# Side-chain swaps in a minibinder against a Chitinophagaceae ASCH domain protein

A tryptophan on a strand of the target, with a phenylalanine nearby, marked an aromatic corner of the binding site. From there the site ran along an exposed strand edge to a helix, with a loop near the N-terminus alongside. The target was an ASCH domain-containing protein from a Chitinophagaceae bacterium, and the binder was a helical miniprotein of 71 residues.

Target sequence, possibly a single domain of the protein: MDGINIFMPGQRWQYDTRDGEEQSTLTVLTIDELEDDAIIHIRVDGLIIPGTRSLEHLPFSADALMASVTEFDKHLDQIPAFTEGYTAWKQAFDSGKGGYWKQPVKTVIAFIAARLQTQQSQSGV

Starting binder: SSREEEIRRRMIEAAERFLREAKDSGLTEEEMILKGKAMLLRHGRELGVPPRASSPYLRLVQEQVRRIFAQ

The two are predicted to dock like this:
């Protein structure tokens, strides 16, 4: 455990991005410690997704996030607001519903982007 | 095995190269530790090493950076 979880709130990281999103970054928001794991809550900016350029709250396992990051960027002076998304997630998680992603960040973003694309297409029909 | 020892040798060499280049970089201690760990995780991925198996190398870089800054 010690020395493997490198994440702290306020850190901005580069990561293995989808093609065309090479300037995208992720920012660590907060961390929930579990007995055998850690849930790293992030936001992702610089995305090219219909209707949005960012995903404001995503929960990841520490292993998945470490498999994704490529370079430490900087500590931000202020952590972006995340309370609404985090609180909704926390309520679901504490009641035994919901979870956190164990896949690479770009894989999860691709899944979410496809789902948002489908929602826009259905709305336009 | 011989492959495991080759991977270990390459990871240690990468750590040593990072430290040589980072010594006069102007980075803070924390920046140097995090950049070193990120480089090792990236190098490990190229070699098929999962993040948890990189842990000894991450500790090595952290220890060596702390020694640099303790001087």
């Amino acid at each position: 455990m010690d020395g493997i979880n490198i994440f702290m709130p306020g850190q901005r990281w580069q990561y293995d991005t989808r093609d065309g999103e090479e300037q995208s970054t992720l920012t660590v928001l907060t961390i929930d410690e579990l007995e055998d794991d850690a849930i790293i809550h992030i936001r992702v900016d610089g995305l090219i997704i219909p209707g949005t350029r960012s995903l404001e709250h995503l929960p990841f396992s520490a292993d998945a996030l470490m498999a994704s990051v490529t370079e430490f960027d900087k500590h931000l002076d202020q952590i972006p607001a995340f309370t609404e998304g985090y609180t909704a997630w926390k309520q679901a998680f504490d009641s035994g519903k919901g979870g956190y992603w164990k896949q690479p960040v770009k894989t999860v973003i691709a899944f979410i982007a496809a789902r948002l694309q489908t929602q826009q297409s259905q709305s336009g029909v | 095995s011989s492959r495991e020892e080759e991977i270990r040798r390459r990871m240690i060499e990468a750590a040593e190269r990072f430290l040589r280049e980072a010594k006069d970089s102007g980075l803070t201690e924390e920046e140097m530790i995090l950049k070193g760990k990120a480089m090792l995780l990236r190098h490990g991925r190229e070699l098929g090493v999962p993040p948890r198996a990189s842990s000894p190398y991450l500790r090595l870089v952290q220890e060596q950076v702390r020694r640099i800054f303790a001087q």

All structures and outcomes were computed rather than measured, with each effect judged by comparing predicted interfaces. A script chose the swaps, all in the binder, and each variant was built from and compared with the running best.

## Beside the target's N-terminal loop

The first variant combined K37Y and R59N. Lys37, on binder helix 2, had rested against target Ile6, while Arg59, on helix 3, had only grazed target Asp2. Predicted binding was improved, and the variant became the running best.

Tyr37 lay against both Ile4 and Ile6 of the target, and Asn59 also reached Ile4. Elsewhere, binder Leu34 gained contact with target Gln11, and binder Arg52 left Ile4. An aromatic ring plausibly covered the isoleucines better than a lysine had, though the effects of the two swaps could not be separated.

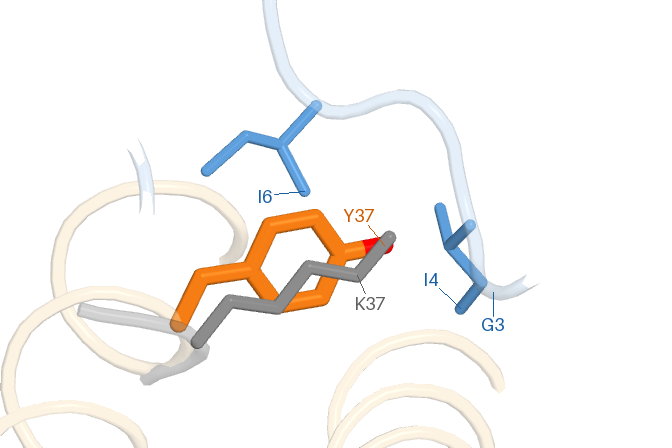
The K37Y swap, with the old side chain in gray, the new one in orange, and target Gly3, Ile4 and Ile6 in blue. In every panel, a dashed line is a polar contact in that particular model; only those that persist from model to model count as bonds in the text.

Y37W and Q62N replaced the tyrosine on the isoleucine pair and a helix 3 glutamine that brushed target Ile4. Predicted affinity fell sharply. Trp37 touched Ile6 alone, Asn62 had no lasting contact, and binder Leu34 lost target Gln11. The larger indole may have fitted the loop poorly, although Q62N could have contributed.

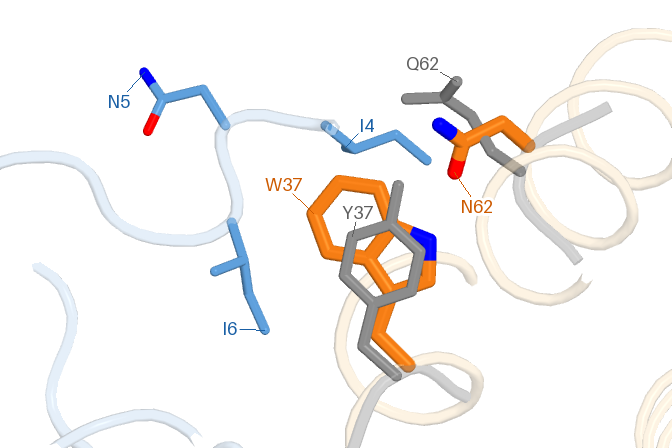
Y37W and Q62N beside target Ile4, Asn5 and Ile6.

## The target helix and strand edge

L41F and P51R altered two binder residues that met target Met66: Leu41 on helix 2, and Pro51 on helix 3, which also touched target Ala67. By the model, this variant was much less likely to bind. It could not be placed reliably on the target, so its contacts were unknown. Both new side chains were bulkier and may have crowded the target helix.

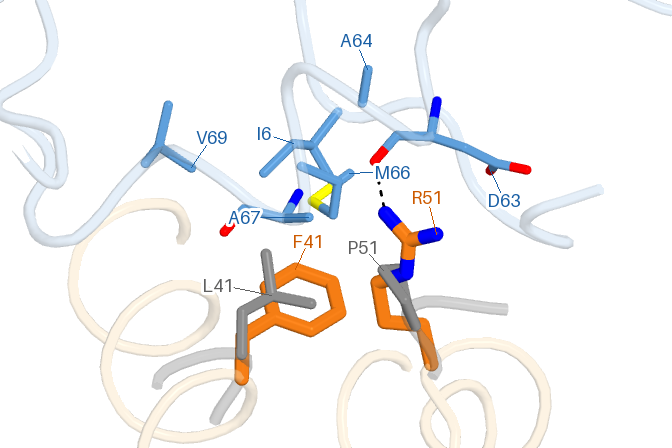
P51R and L41F with target residues including Asp63, Met66 and Ala67.

E31Q removed the charge from a helix 2 glutamate that skimmed target Phe72. Predicted binding was essentially unchanged, and the swap was not kept. Gln31 made the same glancing contact, suggesting that charge mattered little at this peripheral position.

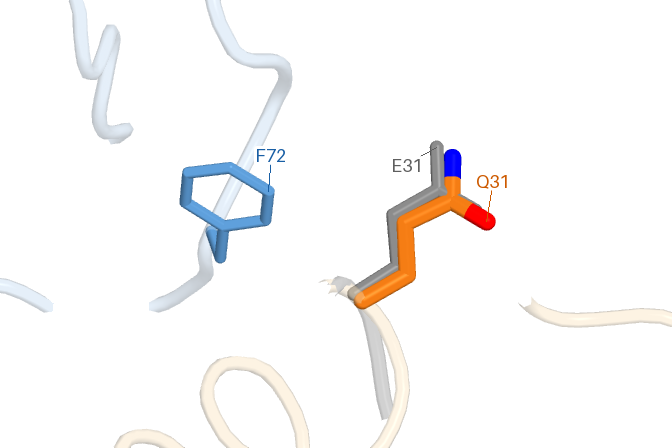
E31Q next to target Phe72.

R42H changed a helix 2 arginine that lay against target Thr70, hydrogen-bonded to its backbone and formed a salt bridge with target Glu71. This variant came out far behind in the prediction. His42 made no persistent contact, and binder Leu34 lost target Gln11. Histidine, shorter and mostly neutral, probably had neither the reach for the strand backbone nor the charge to pair with the glutamate.

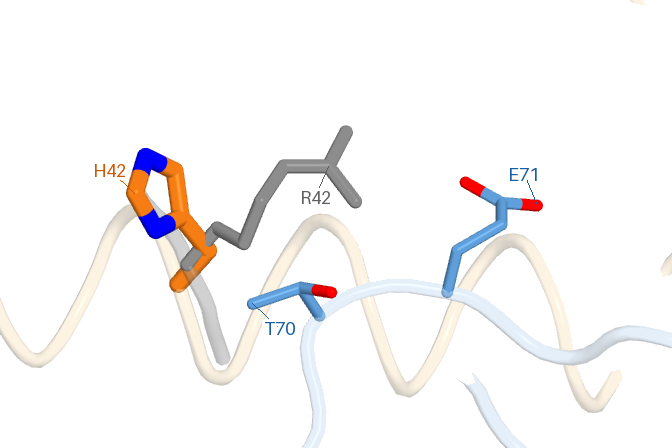
R42H with target Thr70 and Glu71.

Y37W, R45V and R52H were made together. Tyr37 had covered the target's isoleucine pair, and Arg52, on helix 3, had formed a salt bridge with target Asp63. Arg45, on helix 2, had hydrogen-bonded to the backbone of target Met66, Ala67 and Val69. Predicted binding was much weaker, and no dependable complex emerged. Arginine can donate hydrogen bonds to the free carbonyls at the end of a helix and valine cannot, which offered one possible cause among the three swaps.

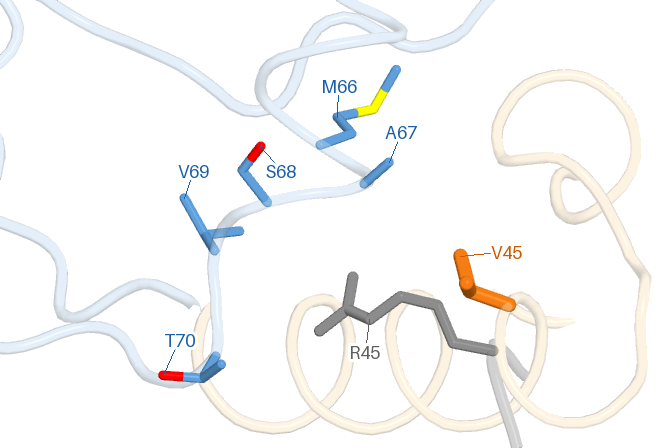
R45V beside the target segment from Met66 to Thr70.

## Binder Lys35 and the loop-facing helix

The next variant carried K35I, S55F and N59F. Lys35, on helix 2, had paired with target Glu71 and hydrogen-bonded to the backbone of target Phe72. On helix 3, Ser55 had grazed target Gly3 and Ile4, and Asn59 had leaned on Ile4. Predicted binding was greatly reduced, and the binder's placement became uncertain. Loss of the lysine's polar contacts or crowding of the loop by two phenyl rings could have been responsible.

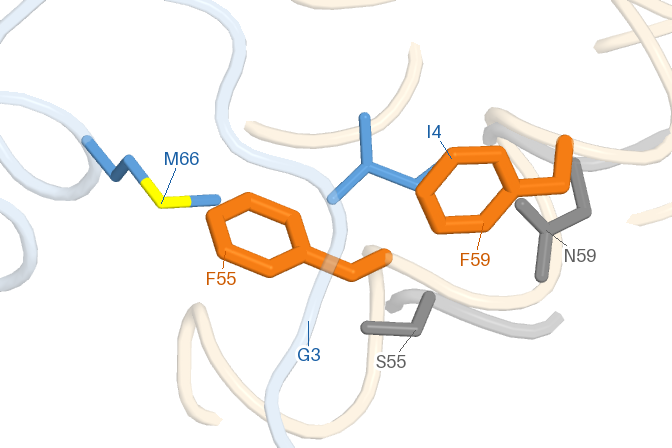
S55F and N59F near target Gly3, Ile4 and Met66, with the variant superimposed on the earlier design's pose.

R17E, on helix 1, and V61F, on helix 3, changed residues with no regular target partner. Predicted affinity stayed about level, and the running best was retained. Neither new side chain engaged the target. Around target Ile4, binder Ser55 gained a hydrogen bond to the backbone and binder Leu58 made contact as Asn59 withdrew, with no evident net benefit.

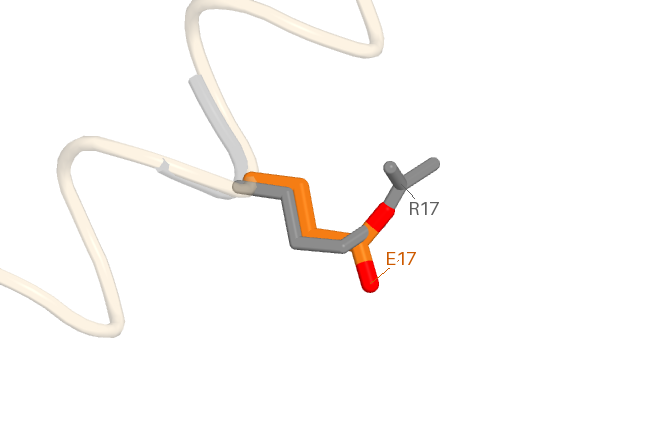
R17E, with no target residue close enough to be drawn.

K35Q replaced only the lysine that linked target Glu71 and the Phe72 backbone. The model rated the variant far less likely to bind. Gln35 preserved the backbone hydrogen bond but lost the salt bridge. Binder Arg42 also stopped packing against target Thr70, as did Asn59 against target Ile4. A neutral hydrogen-bonding group was apparently not enough, which suggested a need for a long, positively charged side chain near Glu71.

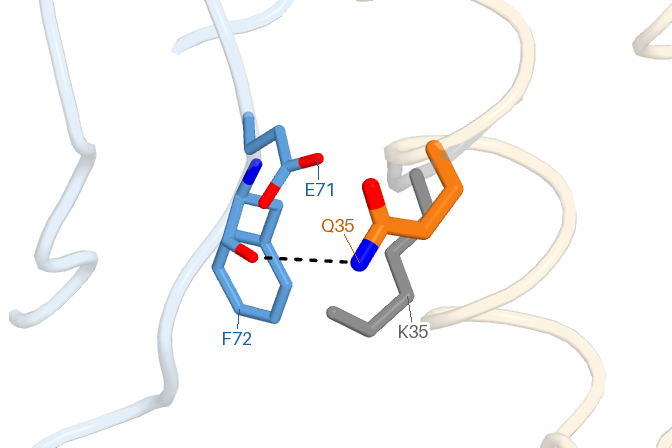
K35Q with target Glu71 and Phe72.

S54M exchanged a helix 3 serine that had no sustained contact with the target. Predicted affinity rose, and Met54 was carried forward. The methionine made no steady contact either, while binder Leu58 replaced Asn59 against target Ile4. That same exchange had accompanied R17E and V61F without a gain, so the contacts did not explain the result. Methionine favors helices more than serine does and may have steadied helix 3.

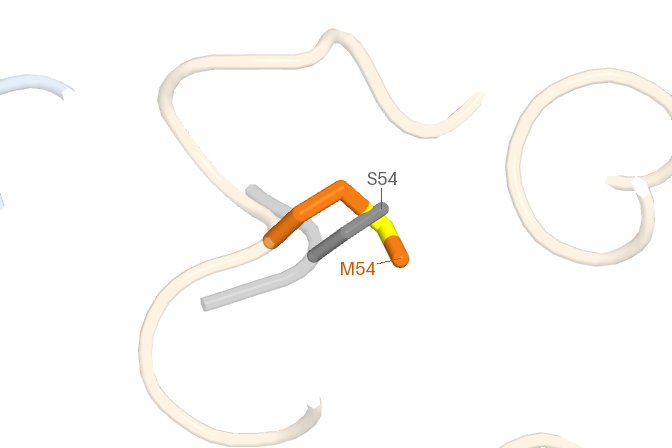
S54M, with no target residue near enough to appear.

A53G, N59L and V61L all fell on helix 3. Ala53 and Val61 had lacked target partners, and Asn59 by now only brushed target Ile4. The variant came out ahead in the prediction, and all three swaps entered the running best. Leu59 settled against Ile4, whereas Gly53 and Leu61 made no lasting contact. Matching a leucine to a nonpolar isoleucine was the most direct explanation, but no variant tested that swap alone.

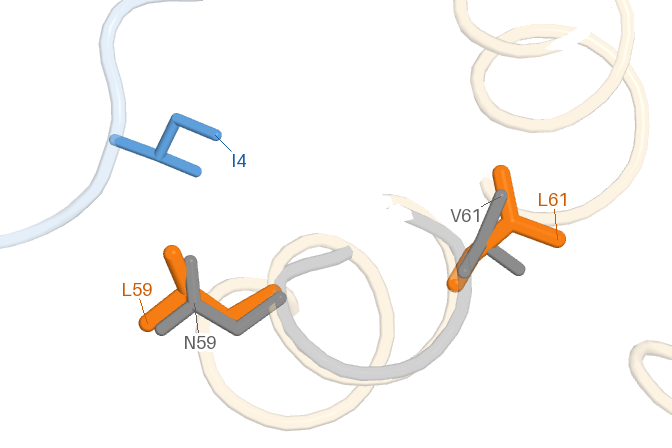
N59L and V61L with target Ile4.

## The rim and the arginine contacts

E30V, E31Y and S55Y acted on the edges of the interface. Glu30, on helix 2, had hydrogen-bonded to target His75, Glu31 had skimmed target Phe72, and Ser55 now bonded to the backbone of target Ile4. Predicted affinity dropped steeply, leaving no trustworthy arrangement of the two chains. Valine could not reproduce the bond to His75. As with S55F, a ring at position 55 may also have been too large, though both aromatic swaps came with others.

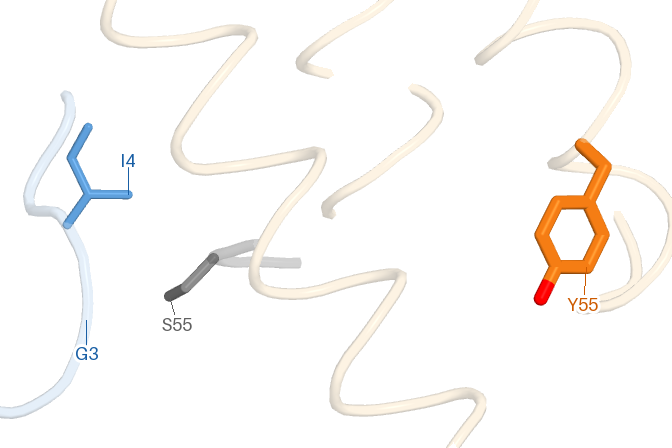
S55Y near target Gly3 and Ile4, with the variant overlaid on the earlier design's pose.

Y37R, R42S and P51H spanned the site. Tyr37 had covered the target's isoleucines, Arg42 had held target Thr70 and Glu71, and Pro51 had nestled against target Asp63, Met66 and Ala67. The prediction put this variant far behind, without settling on a binding mode. Serine presumably lacked reach and charge, as histidine had at position 42. A charge over the isoleucines or extra bulk at position 51 may have added to the loss.

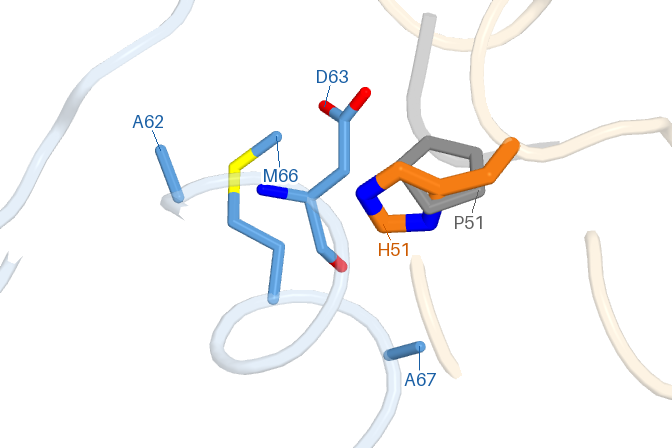
P51H with target Ala62, Asp63, Met66 and Ala67.

E30G, E31D and R45I replaced, respectively, the partner of target His75, the light contact with target Phe72 and the arginine at the end of the target helix. Much weaker binding was predicted, and the complex was too uncertain for contacts to be assigned. Like valine, isoleucine at position 45 offered no side-chain donor to the target backbone. Glycine and aspartate may also have loosened binder helix 2.

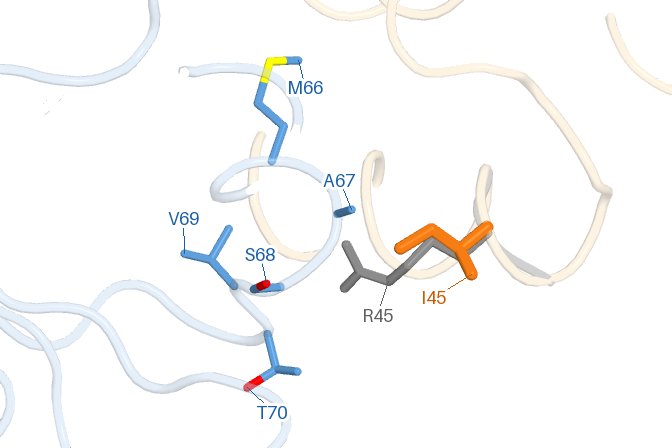
R45I beside target Met66 through Thr70, with the variant superimposed on the earlier design's pose.

## The nonpolar contacts at target Met66 and Trp13

L41I, P51W and M54V surrounded target Met66. Leu41 had pressed against it, Pro51 had touched it along with target Asp63 and Ala67, and Met54 now grazed it. Predicted binding was strongly reduced.

Ile41 still met Met66, while Val54 had no steady partner. Trp51 contacted target Gly3, Asp63 and Met66 and hydrogen-bonded to Asp63, but it missed Ala67, and binder Arg52 no longer lay against Asp63. The indole may have disturbed a close fit despite its new contacts. The two β-branched replacements could also have suited their helices poorly.

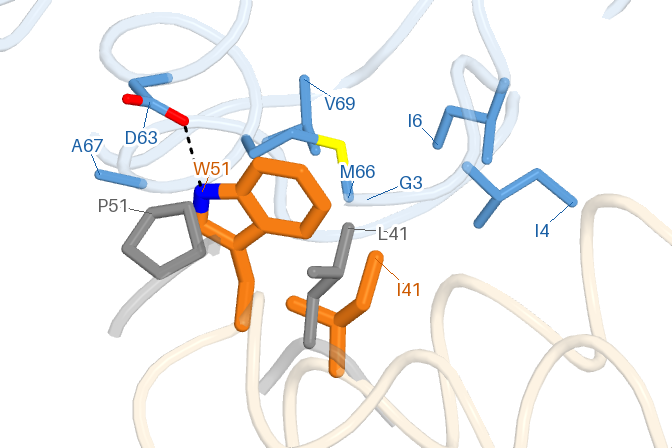
P51W and L41I with target residues including Gly3, Asp63, Met66 and Ala67.

Another variant combined L34E, L41E and Q62M. Leu34, on helix 2, had sat among target Gln11, Trp13 and Phe72, Leu41 had rested on target Met66, and Gln62 had lightly touched target Ile4. Predicted affinity fell by a wide margin. The binder adopted a different pose, with Glu34 just reaching target Arg115, Met62 against target Phe111 and Glu41 disengaged. Burying carboxylates against nonpolar side chains is costly, which probably disfavored the original site.

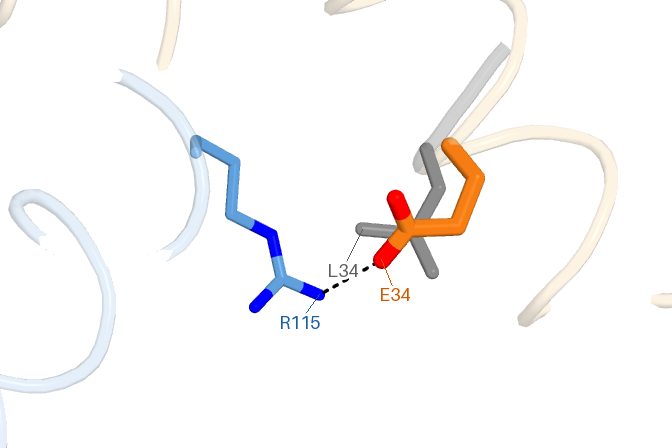
L34E near target Arg115, with the old binder overlaid on the new pose.

L41V and R42Q changed neighbors on helix 2, the leucine on target Met66 and the arginine on target Thr70 and Glu71. Binding became much less likely by the model, which found no reliable placement. Glutamine, like the other replacements for Arg42, was shorter and lacked its positive charge. Valine may additionally have fallen short of Met66.

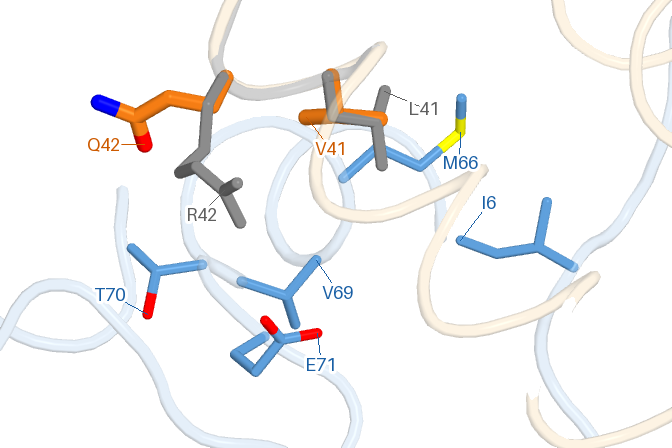
L41V and R42Q near target Met66, Thr70 and Glu71, with the variant laid over the earlier design's pose.

## Opposite target Asp63 and Glu71

K35L and R52E replaced two basic residues. In the running best, Lys35 lay against target Phe72 and bonded to its backbone, though it no longer showed the Glu71 salt bridge. Arg52 still paired with target Asp63. Predicted binding was far weaker, with no well-defined complex. Glu52 would probably have repelled Asp63, and the Leu35 side chain could not hydrogen-bond, so either swap could have mattered.

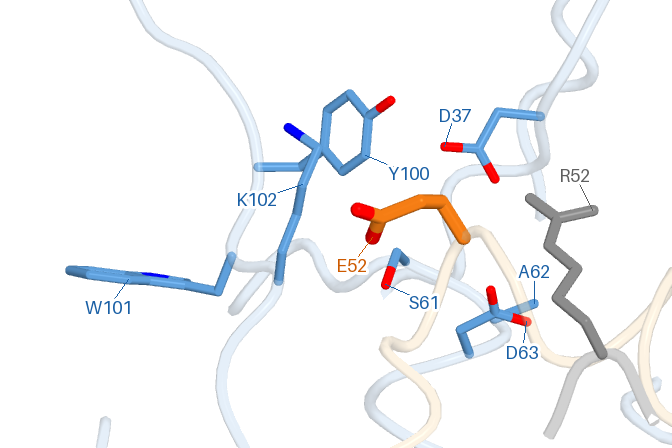
R52E among target residues including Asp37, Asp63 and Lys102, with the variant superimposed on the earlier design's pose.

K35N by itself replaced the lysine that ran alongside target Phe72 and bonded to its backbone. The result was a large fall in predicted affinity. Asn35 lost the hydrogen bond and scarcely reached Phe72. Since glutamine had kept that bond and still fared poorly, both length and positive charge seemed to matter here.

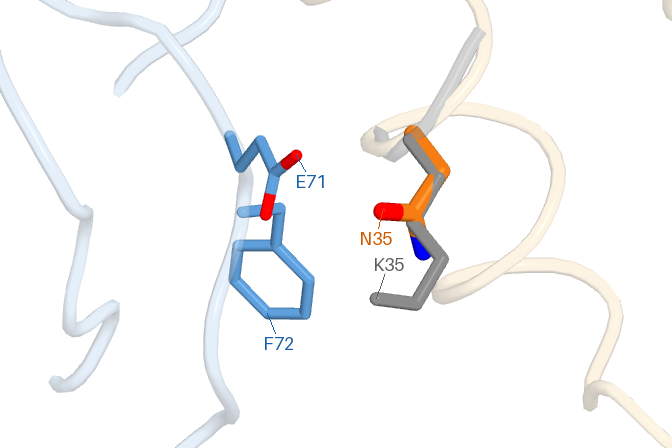
K35N beside target Glu71 and Phe72.

## The interface as a whole

The best design overall was the variant that added A53G, N59L and V61L. It differed from the start by K37Y, A53G, S54M, R59L (by way of asparagine) and V61L. Its predicted binding was much stronger than that of the starting binder, and its interface was modelled with confidence.

Final binder: SSREEEIRRRMIEAAERFLREAKDSGLTEEEMILKGYAMLLRHGRELGVPPRGMSPYLLLLQEQVRRIFAQ

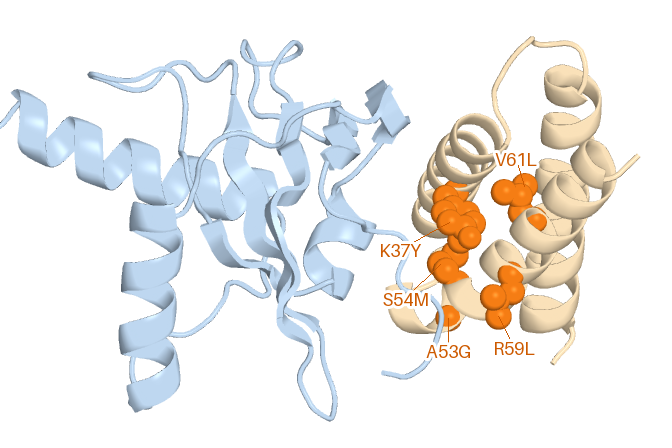
The final complex, with the target in pale blue, the binder in pale orange and the side chains that differ from the start as orange spheres.

The predictions favored long, basic side chains along the target's exposed backbone and acidic residues. Single swaps gave the clearest support to binder Lys35 and Arg42, facing the target strand from Thr70 to Phe72. Combined swaps were consistent with also keeping Arg45 at the end of the target helix, Arg52 opposite target Asp63, and the acidic Glu30 by target His75.

On the nonpolar surfaces, the favored binder placed Leu34 against target Trp13 and Phe72, with Leu41 and a compact Pro51 against target Met66. It covered the target's Ile4 and Ile6 with Tyr37, added Leu58 and Leu59 against Ile4, and kept a small Ser55 bonded to that residue's backbone. Every predicted gain involved swaps facing this loop or lying within binder helix 3.

The predictions disfavored shorter, neutral side chains at binder positions 35 and 42. Less certainly, because the swaps came in groups, they also disfavored tryptophan or arginine at 37, bulky residues at 51 and 55, nonpolar residues at 45, and acids at 34, 41 and 52.